User: The target is a MaoC family dehydratase from a Chloroflexota bacterium, possibly just one domain of it.

Target sequence: MTDARWVGRSYETAPYQVTEKSIRDYMAAVGDERDGGDLMAPPTYAMVYGFDAFWQLWTDQEVALDVAHLVHGEQRFSFHRPVRPGDRIRTTGRLTAINTRGDMELVTFELRAVDDQDQPVSDGTALFIIRKP

The binder is a nanobody, starting from: QVQLVESGGGLVQPGGSLRLSCAASGITNERNIMGWYRQAPGKQRELVARSSGNLLTGYADSVKGRFTISRDNDKSTVYLQMNSLKPEDTAVYYCNIIEIFPHSFLIINSWGQGTQVTVSS

What is the site like?

Reply: It combines a hydrophobic helical surface, including target F51, F54, W55 and W58, with a loop carrying target Q61 and L65 to H69. Numbering is sequential along each chain and follows no antibody scheme. Every structure and binding outcome here is computed, not measured.

User: How does I100L alter the way the binder recognises the target?

Reply: Predicted recognition is essentially unchanged. In CDR3, isoleucine rests against target F51, W55 and W58. Leucine keeps the tryptophans but loses F51, while binder Q44 gains contact with target P133. The similar hydrophobic side chain seems tolerated, but is not carried forward.

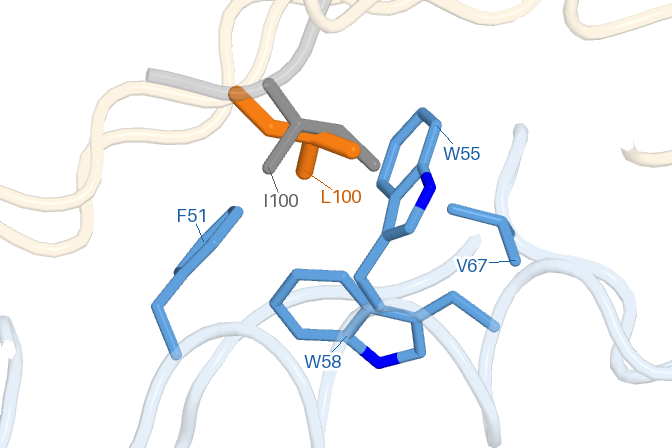
I100L beside target F51, W55, W58 and V67, with the old side chain gray, the new one orange and target residues blue. Only one of the repeated predictions is pictured each time, with dashes for its possible hydrogen bonds; the text follows the consensus of the predictions, so the two can differ.

User: Would L56Y make binding worse or better?

Reply: Worse, the predictions say. This CDR2 leucine only grazes target T59 and Q61. Tyrosine lies against both and hydrogen-bonds to the T59 backbone, but binder R50 loses its bond to target Q61, which may outweigh the gains.

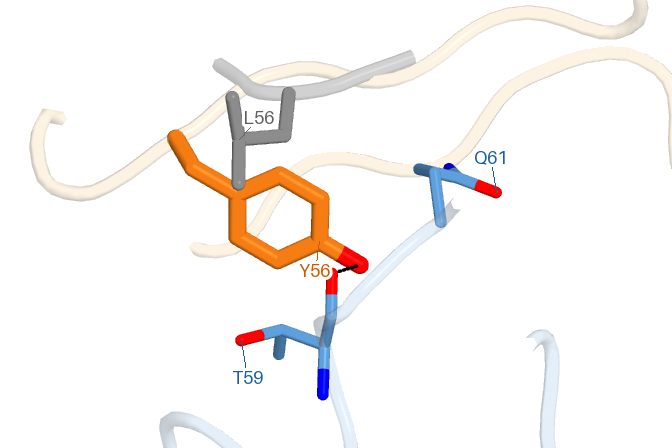
L56Y with target T59 and Q61.

User: So if I introduce P102F, does binding go down?

Reply: Yes, it is predicted to drop. The CDR3 proline sits against target F51, and with phenylalanine the binder cannot be placed reliably. The bulky ring may not fit, though there are no dependable contacts to confirm that.

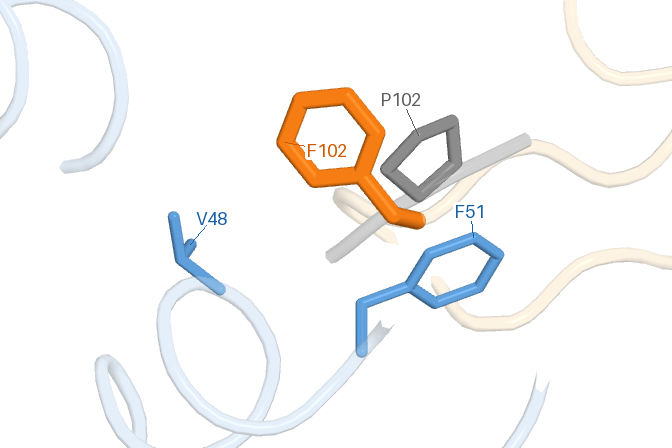
P102F with target V48 and F51.

User: Choose one label for G58P: beneficial, detrimental, or neutral.

Reply: Detrimental, as modelled. This CDR2 glycine just brushes target Q61, and the variant's placement is uncertain. Proline restricts the backbone and removes an amide hydrogen, so it may distort this stretch.

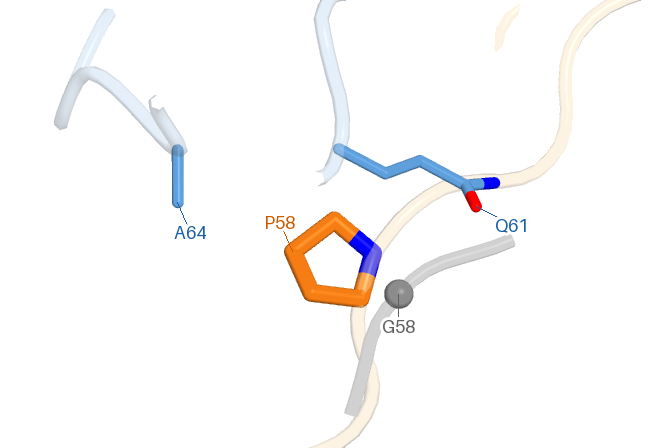
G58P with target Q61 and A64.

User: Would G53M hurt how the binder sticks to the target?

Reply: No, no real effect is predicted. Like glycine, methionine at this CDR2 position hardly reaches target W55, so its length seems to add nothing. The bond from binder R50 to target Q61 and the contact of binder W111 with target H69 disappear without evident cost. Glycine stays.

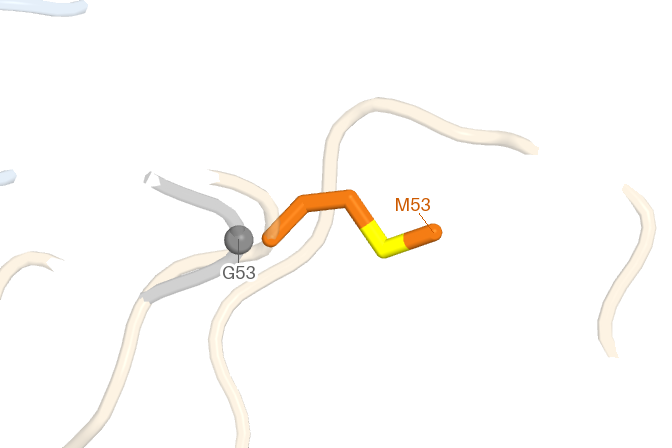
G53M, with no target residue near enough to draw.

User: Is complex formation favoured or disfavoured by R50S?

Reply: Strongly disfavoured in the predictions. The CDR2 arginine hydrogen-bonds to target Q61 and to the backbone of target W58 and L65. The variant has no trustworthy placement, and serine is probably too short to bridge these groups.

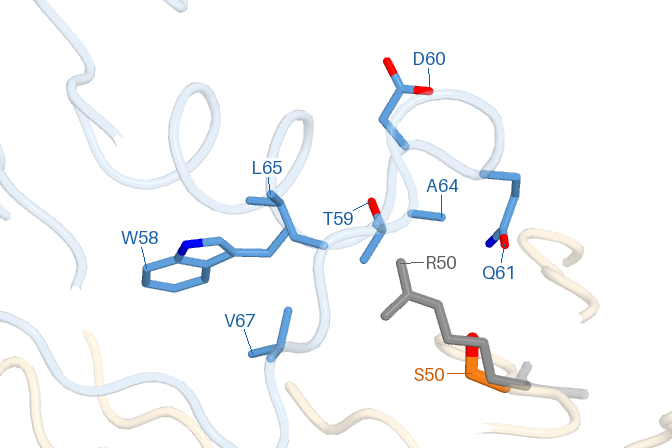
R50S with target W58, Q61, L65 and their neighbours.

User: How does I33K alter recognition?

Reply: Predicted recognition worsens greatly. The CDR1 isoleucine nestles against target W55 and T59, whereas lysine yields no reliable bound arrangement. Burying a charge against that largely nonpolar surface is a plausible cause.

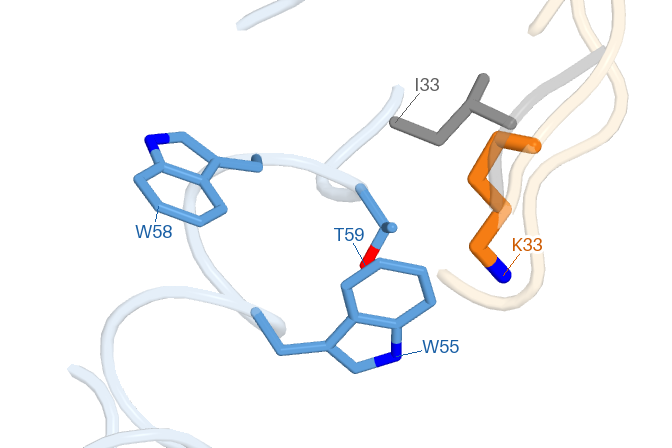
I33K laid onto the earlier design's pose, with target W55, W58 and T59.

User: Hypothetically, would N29S make binding worse or better?

Reply: Better, by prediction. Neither asparagine nor serine at this CDR1 position touches the target consistently, so the contacts do not explain the gain. This variant becomes the best design so far and the base for further mutation.

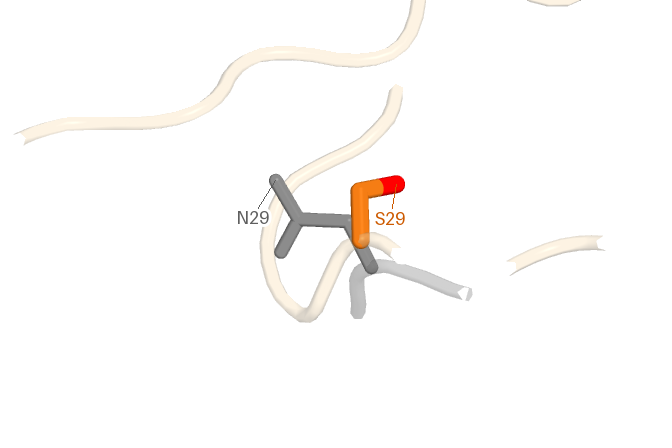
N29S, with no target residue near enough to draw.

User: If I add G53S, does binding go down?

Reply: No, predicted binding goes up. In this background glycine has no stable contact, and serine only skims target W55. However, binder N54 now settles against target W55, and binder L56 against target T59. A small polar residue may shape CDR2 in a way that methionine does not. G53S joins N29S in the best design so far.

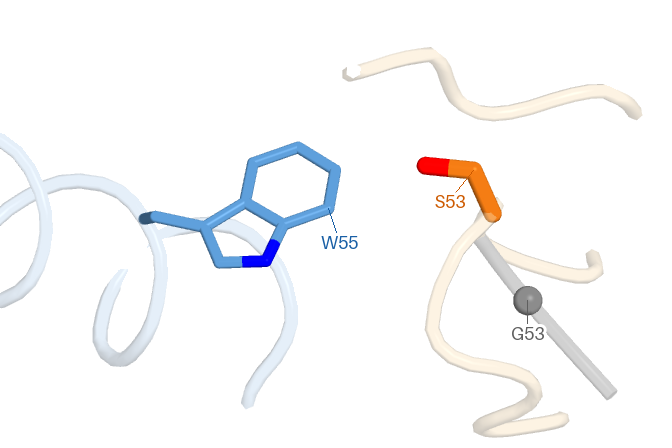
G53S with target W55.

User: Is I100V beneficial, detrimental, or neutral?

Reply: Beneficial, as computed. Valine retains isoleucine's contacts with target F51, W55 and W58. Binder R45 gains a hydrogen bond to target H69, while binder N109 loses its packing against target A68. Valine is smaller and, unlike leucine, keeps the branch next to the backbone, which may let the binder seat better. I100V is carried forward too.

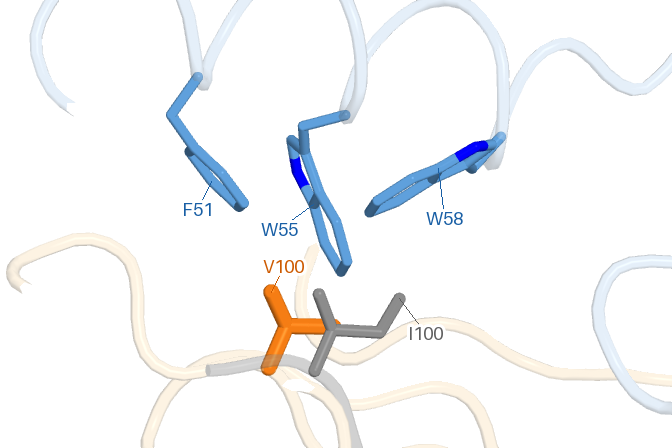
I100V with target F51, W55 and W58.

User: Would R31Y hurt how the binder sticks?

Reply: Yes, it's predicted to hurt. Both side chains at this CDR1 position lie along target F51 and W55, but only arginine forms a salt bridge with target D52. Losing that charge pair is the likely cost, although binder R45 also loses contact with target H69 and P133.

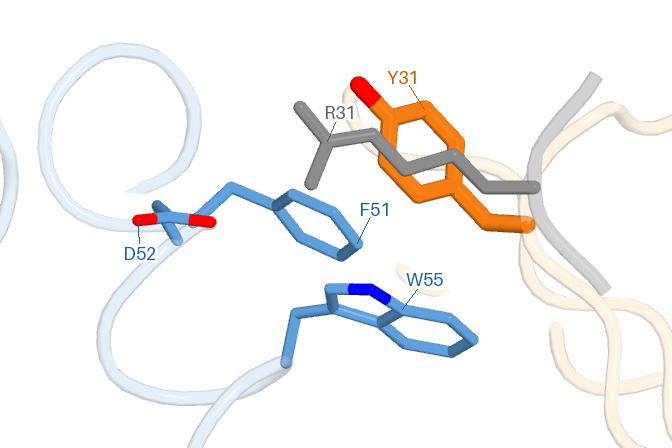
R31Y with target F51, D52 and W55.

User: Is complex formation favoured or disfavoured by H103L?

Reply: Disfavoured, according to the predictions. In the best design so far, this CDR3 histidine lightly touches target Y16, Y26 and V48. Leucine leans on V48 alone, and binder R45 loses its bond to target H69. This edge of the site may suit a polar ring better than an aliphatic group.

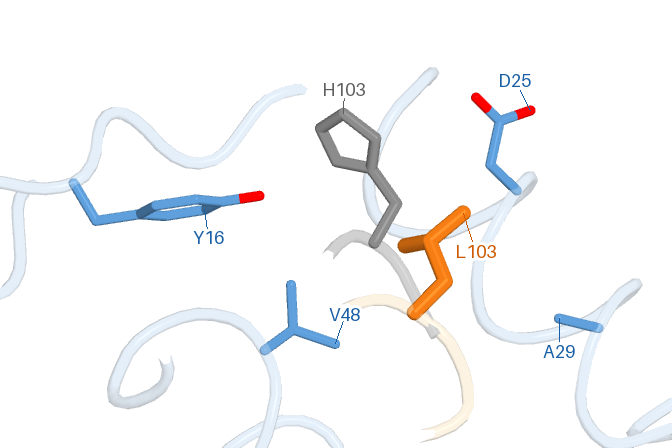
H103L with target Y16, D25, A29 and V48.

User: How does F105W alter recognition?

Reply: Modelled recognition worsens. The CDR3 phenylalanine fits among target M47, F51, F54, W58 and H72. Tryptophan adds a hydrogen bond to the M47 backbone but loses H72, and binder R45 again loses its bond to target H69. The larger ring may shift the binder unfavourably, despite new contacts between binder N54 and target T59.

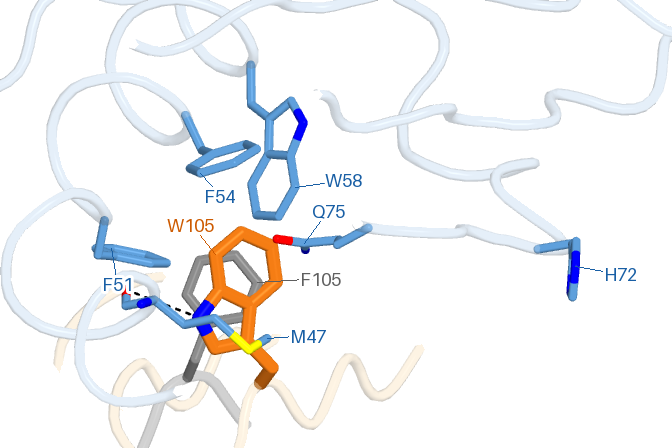
F105W with target M47, F51, F54, W58, H72 and Q75.

User: Would I98V make binding worse or better?

Reply: Neither, in the predictions. Both residues at this CDR3 position meet target V67 and A68, so isoleucine's extra carbon appears dispensable. The best design so far keeps isoleucine.

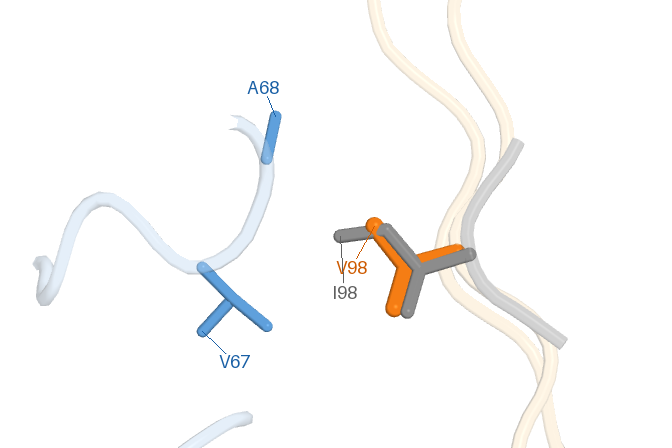
I98V with target V67 and A68.

User: So if I introduce N109L, does binding go down?

Reply: Yes, predicted binding drops sharply. The CDR3 asparagine hydrogen-bonds to the backbone of target A68. Leucine touches that residue, but its side chain cannot make the bond. Bonds from binder R45 to target H69 and from the binder L56 backbone to target Q61 also vanish, suggesting that asparagine helps align the wider interface.

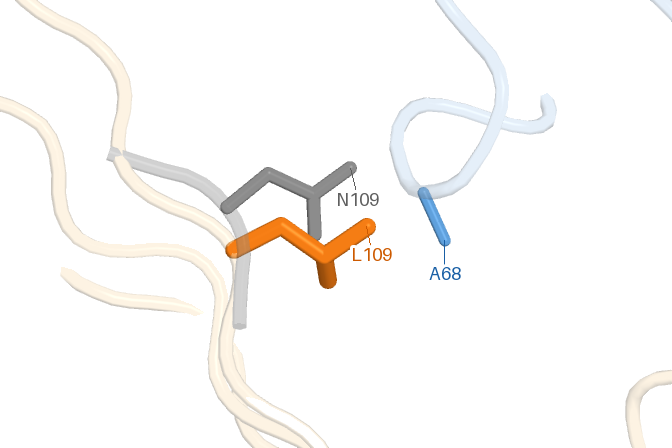
N109L with target A68.

User: Choose one label for L106E: beneficial, detrimental, or neutral.

Reply: Neutral, as modelled. Neither residue at this CDR3 position keeps contact with the target, so the new charge probably faces solvent. Binder Y37 loses its hydrogen bond to target D66 with no clear penalty. The mutation is not kept.

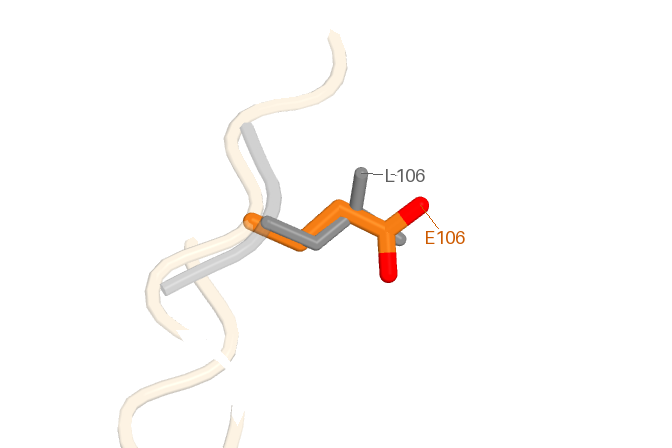
L106E, with no target residue near enough to draw.

User: Would R50G hurt how the binder sticks?

Reply: Yes, it's predicted to hurt badly. Glycine replaces none of arginine's bonds to target W58, Q61 and L65. Binder N54 also lets go of target W55, and binder L56 of target T59 and Q61. Together with R50S, this suggests that arginine anchors CDR2.

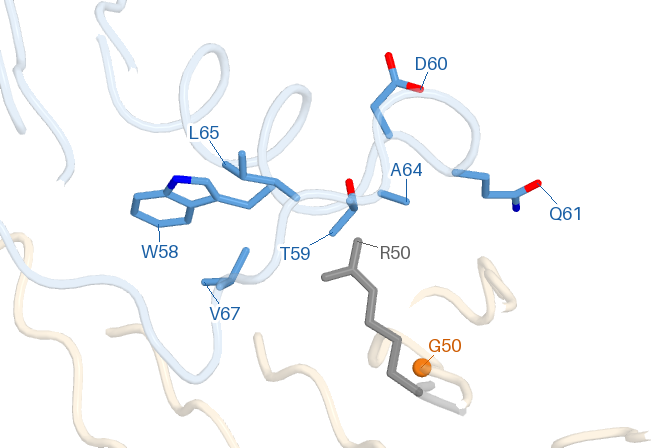
R50G with target W58, Q61, L65 and their neighbours.

User: Is complex formation favoured or disfavoured by P102G?

Reply: Neither; predicted formation is about the same. Proline's contact with target F51 gives way to glancing contacts with target V48 and F51. Given the setback with phenylalanine, avoiding bulk seems to matter more here than rigidity. Proline stays.

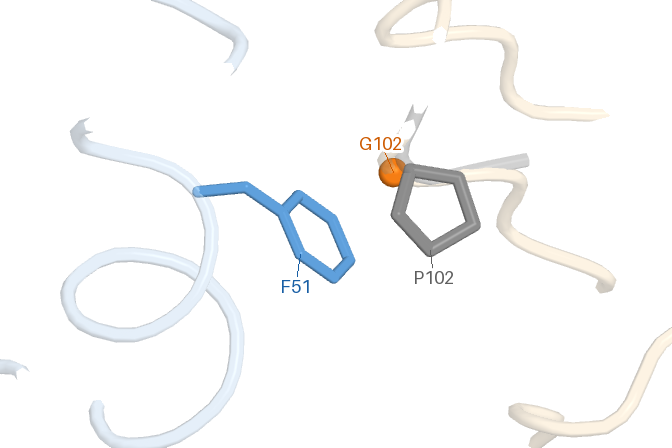
P102G with target F51.

User: Which design is best overall?

Reply: The one carrying N29S, G53S and I100V. It is predicted to be a far better binder than the start, with a confidently modelled interface.

Its sequence: QVQLVESGGGLVQPGGSLRLSCAASGITSERNIMGWYRQAPGKQRELVARSSSNLLTGYADSVKGRFTISRDNDKSTVYLQMNSLKPEDTAVYYCNIIEVFPHSFLIINSWGQGTQVTVSS

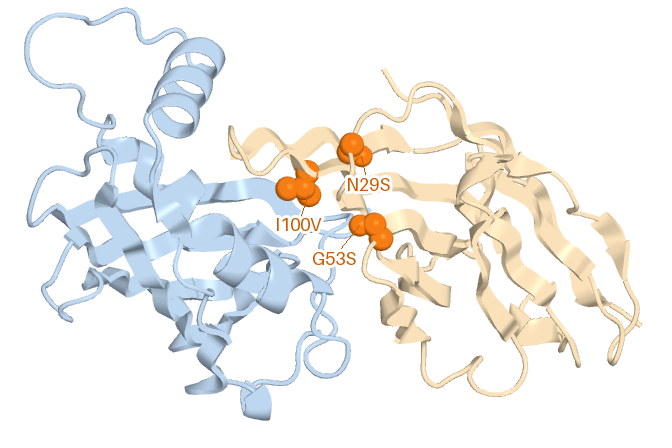
The whole final complex, with the target pale blue, the binder pale orange and side chains that differ from the start as orange spheres.

User: What does this target want from a binder?

Reply: The predictions favour closely fitting hydrophobic side chains against the target's aromatic helix: isoleucine at binder position 33, valine at 100 and phenylalanine at 105. Against the target loop, either isoleucine or valine serves at binder position 98.

They also favour specific polar links: binder R50 to target Q61 and the backbone of target W58 and L65, binder N109 to the target A68 backbone, and binder R31 to target D52. Serine is preferred at binder positions 29 and 53, despite little or no direct contact.

They weigh most heavily against shortening binder R50, making N109 hydrophobic or putting lysine at 33. They also discourage larger aromatic residues at binder positions 56, 102 and 105, tyrosine at 31, proline at 58 and leucine at 103.